# Reading an Interface Through Its Mutations: A Minibinder on a Cyclophilin-like Domain

The target is the cyclophilin TM1367-like domain-containing protein from the Asgard group.

Target sequence: MCDTVSKLEVFPVSFTFEGFGEVEGEFYRIKAPHSTEKIWYALPIGGRCKTYENAEIFFLTDIQVKSEHPTFDVEPGDIAYWPMSKAICLFWEKIKPYSEVNIIGKITKNIELLPKVRNLARVVLSKRED

Starting design, a 66-residue minibinder: QNFFTLKQQADILVFKLMEKDGDGKSREELFELFKKRYAEAAKDQGPVSEEELRKEFDKSMAELLQ

Here is the predicted structure of the unmutated complex.
């Protein structure tokens, strides 16, 4: 009997912004076990993005997860899930979000691309190999 | 905070409309959809006049499309 499949603790991901480039990140299970797992097993997820206050970009999803360690306290480089709007958010500046978010991970490469992305640009969130 | 303000709700609803329903619709068609969706999303909040809804819709559209 094999009763063990090791759970991923780090979920490597990529955000591809059509016409702008690829931003890399990681989700960390320990930050938000339910949010990270639910999003990971639904990948790839596509949408169109909206920027906010030159500090945040988000896109809406069909992922439904309740609040999980909810906070208004985000830091530059955070990736979060926003339960109230079912959105995935990326932050490059400190800002108070509209409502509390579940912090799920960090941006690891190409954060400087995010301020250049325009509203309604297509984005795809995918599992990243490597 | 379990409620969006009128501005926040307009921003989200306009974004949803332009993301999924915007192709091939006139501005007036989009405003009619916005009113319907606002009524559904904010049914537990007080009424908002059509004039206020138009004002917030127009602001949110301008911000989204700039």
């Amino acid at each position: 009997m094999c009763d063990t499949v090791s759970k991923l603790e780090v979920f490597p991901v990529s955000f591809t912004f059509e016409g702008f480039g690829e931003v890399e990140g990681e989700f960390y299970r320990i930050k938000a076990p339910h949010s990270t797992e639910k999003i990971w097993y639904a990948l790839p997820i596509g949408g169109r993005c909206k920027t906010y206050e030159n500090a945040e970009i988000f896109f809406l999803t069909d992922i439904q997860v309740k609040s999980e360690h909810p906070t208004f306290d985000v830091e530059p480089g955070d990736i979060a899930y926003w339960p109230m709007s079912k959105a995935i958010c990326l932050f490059w500046e400190k800002i108070k979000p509209y409502s509390e978010v579940n912090i799920i991970g960090k941006i690891t490469k190409n954060i400087e691309l995010l301020p250049k992305v325009r509203n309604l640009a297509r984005v795809v969130l995918s599992k990243r190999e490597d | 905070q379990n409620f969006f303000t009128l501005k926040q709700q307009a921003d989200i609803l306009v974004f949803k409309l332009m993301e999924k329903d915007g192709d091939g619709k006139s501005r007036e068609e989009l405003f009619e959809l916005f009113k319907k969706r606002y009524a559904e999303a904010a049914k537990d909040q007080g009424p908002v006049s059509e004039e206020e809804l138009r004002k917030e819709f127009d602001k949110s559209m301008a911000e989204l499309l700039q």

Every structure, contact and change in binding described here was computed from models, and none of it has yet been tested at the bench.

## Helix 1 and the end of helix 3

Trial 1 combined F15I/L64I in the starting design, which served as the first reference. With F15I/L64I, the binder was predicted to hold the target much less firmly. In the reference, the binder's Phe15, on helix 1, lay against the target's Arg48, Cys49, Lys50, Phe58, Leu60 and Leu120. Leu64, on helix 3, touched Lys50, Asn119 and Leu120, and its backbone hydrogen-bonded to Asn119. The model found no reliable placement for the double mutant. Isoleucine is smaller than phenylalanine and has no ring, so it probably filled the Phe15 site poorly, but the pair cannot be separated. The starting design remained the reference.

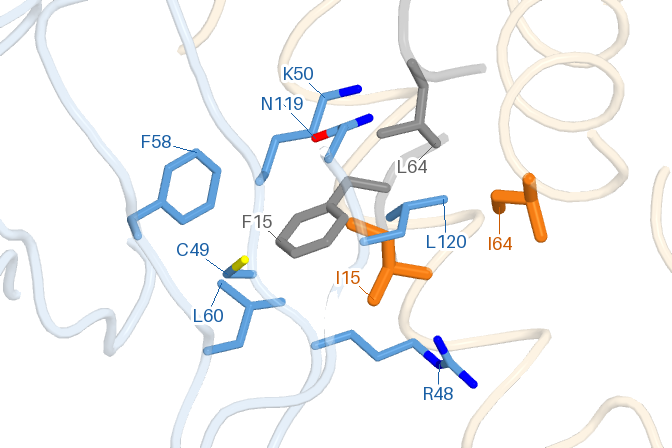
Close-up of F15I and L64I near target residues Arg48, Cys49, Lys50, Phe58, Leu60, Asn119 and Leu120, with the old side chains in gray, the new ones in orange and the target in blue. Each close-up shows one of several predicted models, with close polar atoms joined by dashes; the text goes by what most predictions agree on, which may be fewer bonds.

Trial 2 paired Q8L/E19D, both on helix 1. Against the target, Q8L/E19D makes for a worse binder, by prediction. Leu8 kept the contact with the target's Tyr98 that Gln8 had made. Glu19 had used its side chain to hydrogen-bond to the backbone of Arg48. Asp19, one carbon shorter, only grazed Arg48 and Leu60, and that lost reach is a plausible cause. Contacts also disappeared elsewhere: Phe4 with Trp82, Asp11 with Tyr98 and Ile12 with Phe58. The reference was unchanged.

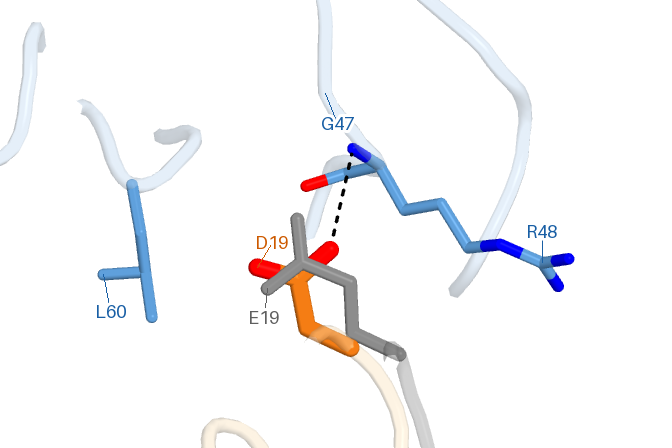
Close-up of E19D beside target residues Gly47, Arg48 and Leu60.

Trial 3 brought together Q9H/K20N/L64I. The triple mutation is a large gain for binding, according to the models. Gln9 had no steady contact with the target, whereas His9 both packed against Tyr98 and hydrogen-bonded to it. Asn20 came only marginally close to Leu60. Ile64 kept just a faint touch on Leu120, giving up most of what Leu64 had held. The whole binder also shifted: Phe4 left Trp82 and Met84 for Lys96 and Pro97, and Gln8 moved from Tyr98 to Tyr52. The new histidine contact may have helped, since its ring can both stack and hydrogen-bond, but no single mutation can be credited. All three were carried forward in the new reference.

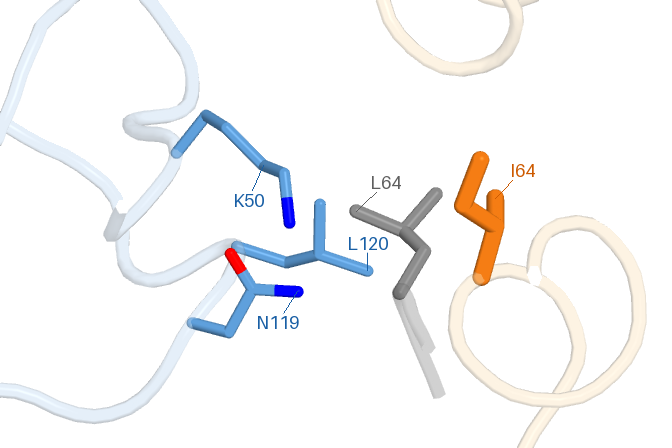
Close-up of L64I beside target residues Lys50, Asn119 and Leu120.

## The hydrophobic face of helix 1

Trial 4 tested I12M/F15W/I64V. In our computational screen, this combination was predicted to weaken binding severely. In the reference, Ile12 sat among the target's Tyr52, Phe58, Trp82 and Tyr98, while Phe15 covered Lys50, Phe58, Leu60 and Leu120. Ile64 barely reached Leu120. No dependable pose emerged for the variant, so its contacts are unknown. Tryptophan is aromatic like phenylalanine but bulkier, and may not have fitted the space Phe15 occupied. The other two changes could have contributed. The reference stood.

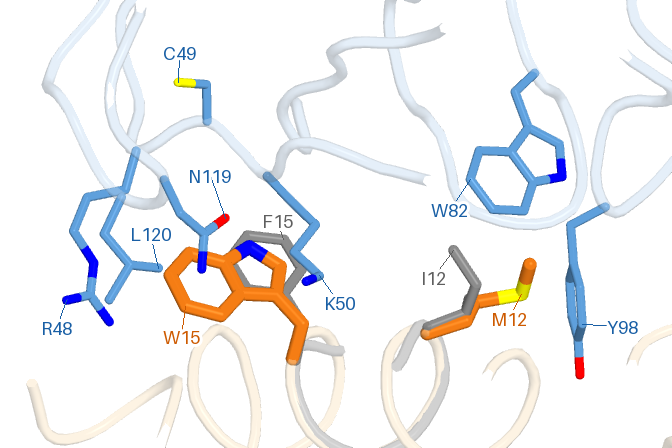
Close-up of I12M and F15W, laid onto the earlier design's pose, with target residues Arg48, Cys49, Lys50, Trp82, Tyr98, Asn119 and Leu120.

Trial 5 introduced F15M/E19K/I64F. Carrying F15M/E19K/I64F, the binder is expected to attach to the target far less firmly. Since the shift in pose, Glu19 had formed a salt bridge with the target's Arg48 and also touched Leu60. Lysine at position 19 would set a positive charge near that arginine, which probably counted against the variant. Methionine at 15 also gave up the aromatic ring, and phenylalanine at 64 added bulk. The modeled complex was too uncertain to apportion the loss, and none of the three was kept.

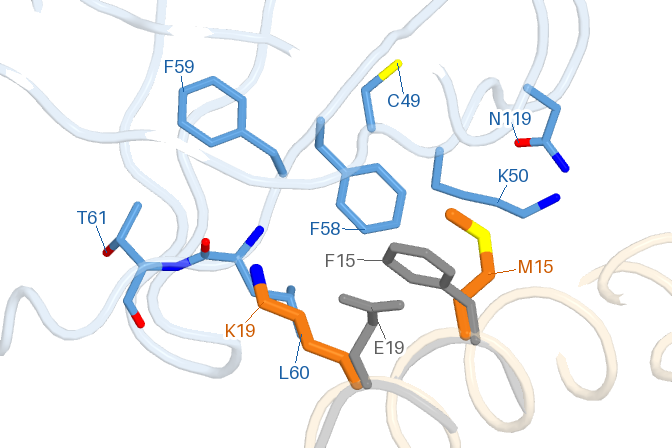
Close-up of F15M and E19K, laid onto the earlier design's pose, with target residues Cys49, Lys50, Phe58, Phe59, Leu60, Thr61 and Asn119.

Trial 6 joined N2Q/E19D. Versus the reference, N2Q/E19D is predicted to bind much worse. Asn2, in the loop ahead of helix 1, lay against the target's Phe72, and Glu19 held its salt bridge with Arg48. Aspartate keeps the negative charge but is shorter, so it may have reached Arg48 less well, in line with the earlier trial of E19D. Both trials had a second mutation, however, and here the prediction gave no trustworthy pose. The reference did not change.

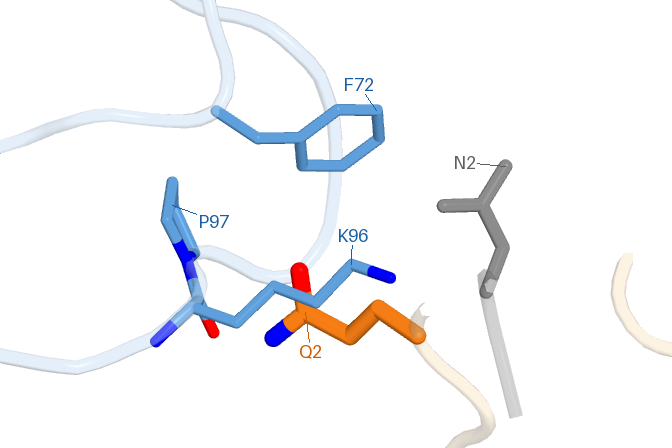
Close-up of N2Q, laid onto the earlier design's pose, with target residues Phe72, Lys96 and Pro97.

Trial 7 changed L13F/F15V. With L13F/F15V, the binder was predicted to hold the target much less firmly. Leu13 made only slight contact with Tyr98 in the reference, whereas Phe15 rested on Lys50, Phe58, Leu60 and Leu120. Valine is much smaller than phenylalanine and would probably have left part of that surface uncovered. The docked position was again unreliable, and the larger ring at position 13 may also have mattered. The reference was retained.

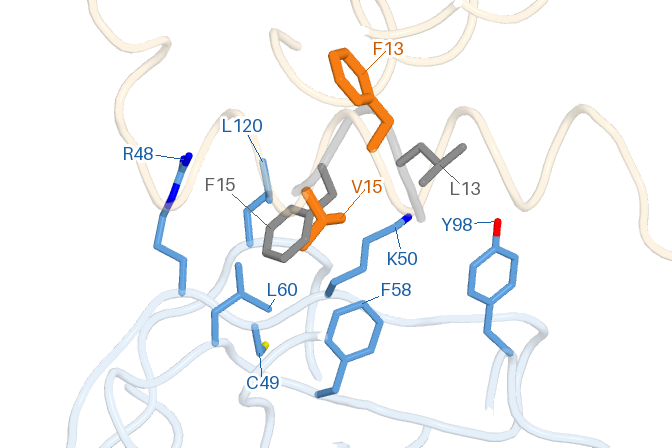
Close-up of L13F and F15V, laid onto the earlier design's pose, with target residues Arg48, Cys49, Lys50, Phe58, Leu60, Tyr98 and Leu120.

## Around Tyr98

Trial 8 made one change, A41S, on helix 2. Against the target, A41S makes for a much worse binder, the models suggest. Ala41 was only at the margin of contact with Tyr98, and serine adds no more than a small polar group. The model could not place the variant with confidence, and so slight a contact does not explain so large a loss. Alanine stayed at position 41.

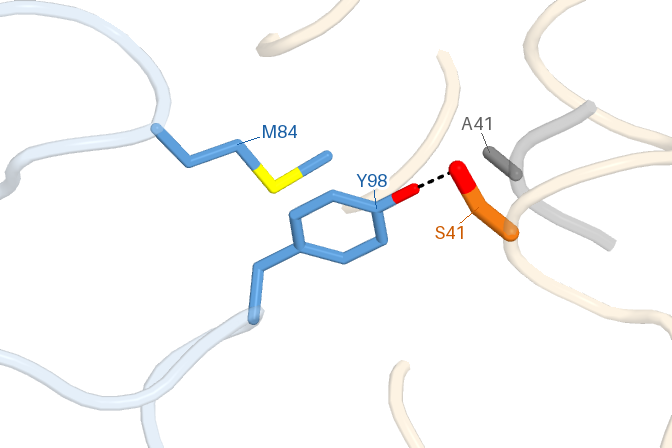
Close-up of A41S beside target residues Met84 and Tyr98.

Trial 9 combined H9M/I12L. The pair is a large loss for binding, as modeled. His9 had packed on Tyr98 and hydrogen-bonded to it, and Ile12 had nestled among Tyr52, Phe58, Trp82 and Tyr98. Methionine could still offer a greasy surface to Tyr98 but would not be expected to replace the histidine's hydrogen bond, which may be part of the cost. Leucine has the same number of atoms as isoleucine in a different shape. With no clear pose, the two effects remain entangled, and the reference kept His9 and Ile12.

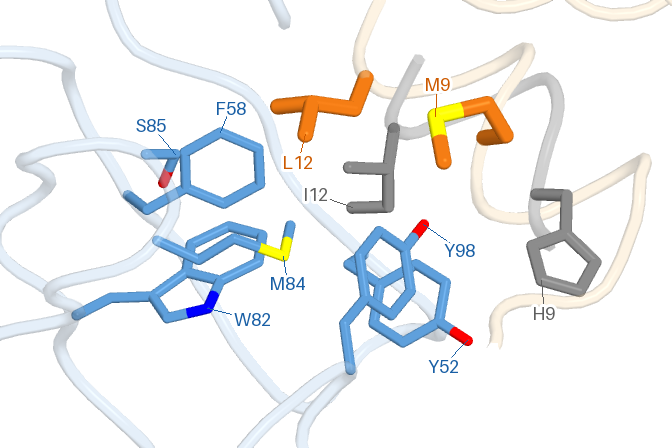
Close-up of H9M and I12L beside target residues Tyr52, Phe58, Trp82, Met84, Ser85 and Tyr98.

Trial 10 replaced three helix 1 residues at once, H9L/F15S/E19Y. In our computational screen, H9L/F15S/E19Y was predicted to weaken binding severely. The reference residues gave a hydrogen bond to Tyr98, a broad hydrophobic contact and a salt bridge with Arg48, respectively. Leucine cannot supply the first through its side chain, serine is too small and polar for the second, and tyrosine lacks the negative charge for the third. Any of these could underlie the result, and the model offered no firm pose to separate them. The reference was left alone.

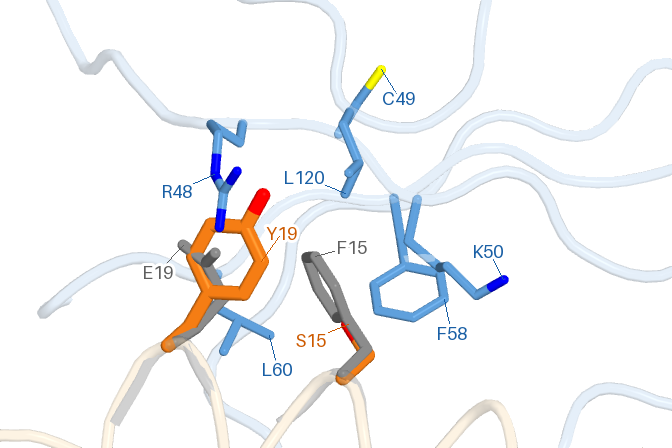
Close-up of F15S and E19Y, laid onto the earlier design's pose, with target residues Arg48, Cys49, Lys50, Phe58, Leu60 and Leu120.

## Helix 3 and the loop before it

Trial 11 was the single mutation I64M. Carrying I64M, the binder is expected to attach to the target more firmly. Ile64 had only brushed Leu120, while Met64 packed properly against it, probably because its side chain is longer. Asp11 also gained contact with Tyr52 and Phe15 with Cys49, although Phe4 lost Lys96. Here the gain belongs to one mutation, and Met64 entered the new reference.

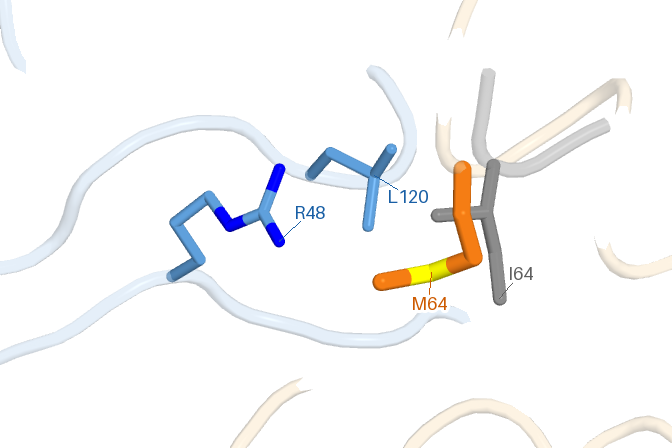
Close-up of I64M beside target residues Arg48 and Leu120.

Trial 12 paired G46P/M64I. Versus the reference, G46P/M64I is predicted to bind much worse. Position 46, in the loop before helix 3, had no steady contact with the target before or after. Ile64 still packed on Leu120, so the local contact does not account for the result. Farther away, the backbone of Gln1 lost its hydrogen bond to Lys96, and Asp11 lost its salt bridge with Lys50. Losing that pairing of opposite charges may have hurt. Neither mutation was adopted.

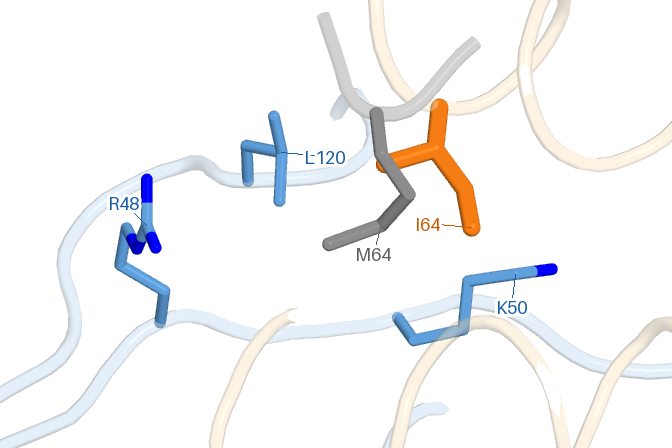
Close-up of M64I beside target residues Arg48, Lys50 and Leu120.

Trial 13 tested G46P by itself. With G46P, the binder was predicted to hold the target about as firmly as before. Proline, like glycine, touched nothing on the target, which fits the small effect, although hydrogen bonds from Gln1 and Asn2 to Lys96 were lost. The previous trial's loss therefore seems to need M64I, alone or together with the proline. The reference kept Gly46.

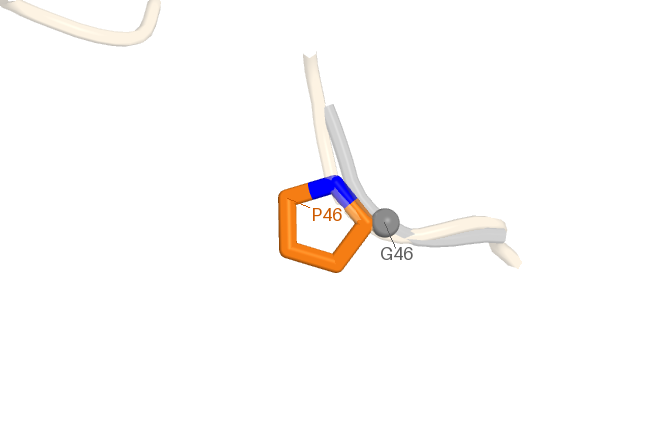
Close-up of G46P, where no target residue is close enough to be drawn.

## Helix 1 from Phe4 to Phe15

Trial 14 combined H9I/L13R. Against the target, H9I/L13R makes for a much worse binder, by prediction. His9 provided the hydrogen bond and packing on Tyr98, with Leu13 lightly touching the same residue. Isoleucine has no side-chain group for hydrogen bonding, and arginine puts a charge where a hydrophobic residue had been. Either might explain the loss, but the pose was too poorly defined to tell. Both original residues stayed.

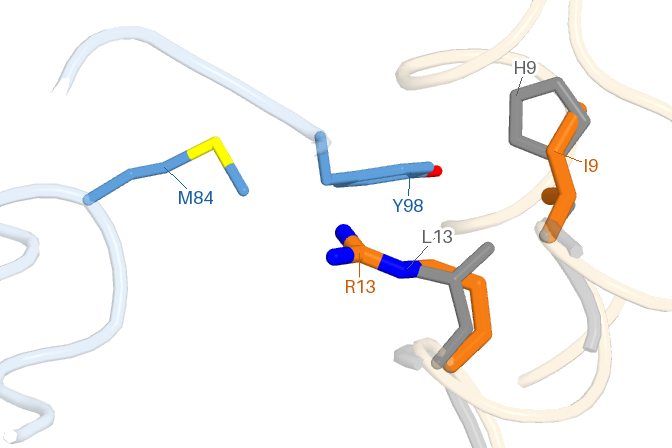
Close-up of H9I and L13R, laid onto the earlier design's pose, with target residues Met84 and Tyr98.

Trial 15 changed F4M/D11Q/F15L. The triple mutation is a large loss for binding, as computed. Phe4 had packed on Pro97 and Tyr98, and Phe15 on Cys49, Lys50, Phe58, Leu60 and Leu120. Asp11 formed a salt bridge with Lys50, although it also sat near the like-charged Glu53. Glutamine would ease that repulsion but forfeit the salt bridge, while two aromatic rings were lost as well. Without a settled pose, the damage cannot be assigned. The reference held.

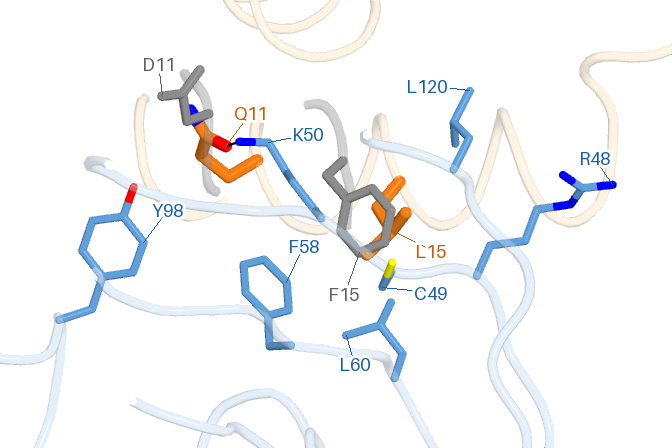
Close-up of D11Q and F15L beside target residues Arg48, Cys49, Lys50, Phe58, Leu60, Tyr98 and Leu120.

## The Leu60 edge

Trial 16 introduced K16I/M64I. In our computational screen, K16I/M64I was predicted to strengthen binding. Lys16 had packed on the target's Leu60 and Ser85 and hydrogen-bonded to Ser85. Ile16 kept the packing but not the hydrogen bond, and a hydrophobic side chain probably suits Leu60 better. Ile64 fell back to a faint touch on Arg48 and Leu120. Leu13 now packed on Tyr98, while Gln8 lost Tyr52, Asp11 lost its packing on Lys50, and Gln1 lost its backbone hydrogen bond to Lys96. The two mutations were not tested apart, and both passed into the new reference.

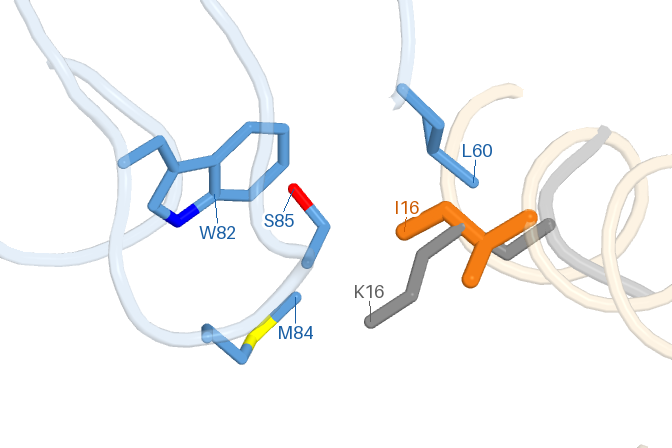
Close-up of K16I beside target residues Leu60, Trp82, Met84 and Ser85.

Trial 17 tested L6F/N20K/I64L. Carrying L6F/N20K/I64L, the binder is expected to attach to the target far less firmly. Phe6, like Leu6, had no steady contact. Lys20 packed on Leu60 and hydrogen-bonded to the backbone of Thr61, and Leu64 packed on Leu120. Despite these local gains, Ile16 lost its contact with Leu60, perhaps because the longer lysine crowded it. That lost contact seems too small to explain the whole drop, and the reference was not altered.

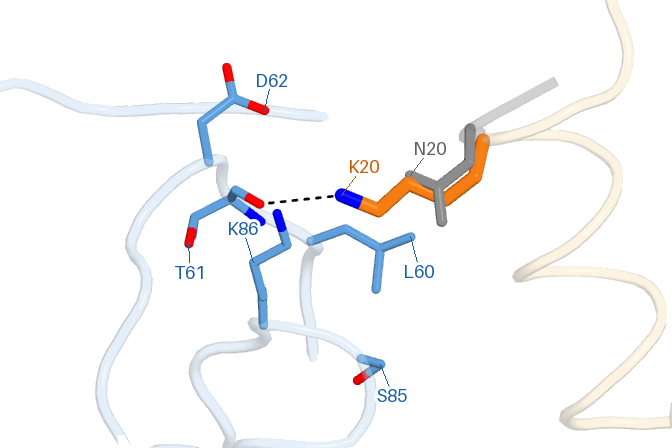
Close-up of N20K beside target residues Leu60, Thr61, Asp62, Ser85 and Lys86.

Trial 18 was L13A alone. Versus the reference, L13A is predicted to bind worse. Leu13 had packed on Tyr98, and the much smaller alanine made no steady contact with the target. Gln8 also lost its hydrogen bond to Glu53. The loss of hydrophobic surface over Tyr98 is the simplest explanation, and this time no second mutation obscures it. Leu13 was kept.

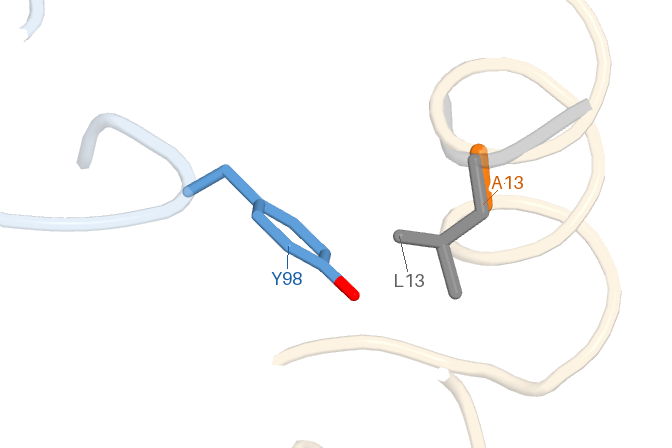
Close-up of L13A beside target residue Tyr98.

## The final interface

The best design overall was the one from trial 16. It differs from the starting design by Q9H, K16I, K20N and L64I, and it is predicted to bind far better.

Final design: QNFFTLKQHADILVFILMENDGDGKSREELFELFKKRYAEAAKDQGPVSEEELRKEFDKSMAEILQ

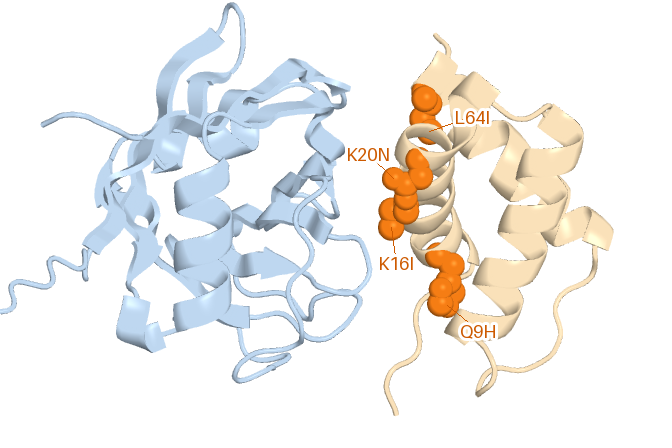
The whole final complex, with the target in pale blue, the binder in pale orange and the side chains that differ from the start shown as orange spheres.

## What this target wants from a binder

The predictions favor a helix that presents a hydrophobic face with polar groups around it. At the center, Phe15 covers Lys50, Phe58, Leu60 and Leu120. Isoleucine, tryptophan, methionine, valine, serine and leucine all fared far worse there, so a phenylalanine-sized aromatic ring looks best, although every one of those trials included other mutations. Ile12 fills the site formed by Tyr52, Phe58, Trp82 and Tyr98. Methionine and leucine were no improvement, with the same caveat.

Tyr98 favors a mixed partner: histidine at position 9, which packs and hydrogen-bonds, and leucine at 13, whose value the alanine mutation showed directly. Purely hydrophobic replacements for His9 always accompanied large predicted losses, though never in isolation.

Charge matters at the edges. A glutamate at 19 suits Arg48, and the shorter aspartate, the positive lysine and the uncharged tyrosine all appeared in weaker designs. Asp11 can pair with Lys50, at the price of sitting near Glu53. Beside Leu60, isoleucine at 16 appeared in the best design, while lysine at 20 came with a large loss.

Position 64 calls for caution. Methionine beat isoleucine when tested alone, yet isoleucine returned in the best design alongside Ile16, so the preferred side chain seems to depend on its surroundings. Nor is a residue with little contact always free to change: G46P was nearly neutral, but A41S was predicted to be very costly for reasons the contacts do not reveal.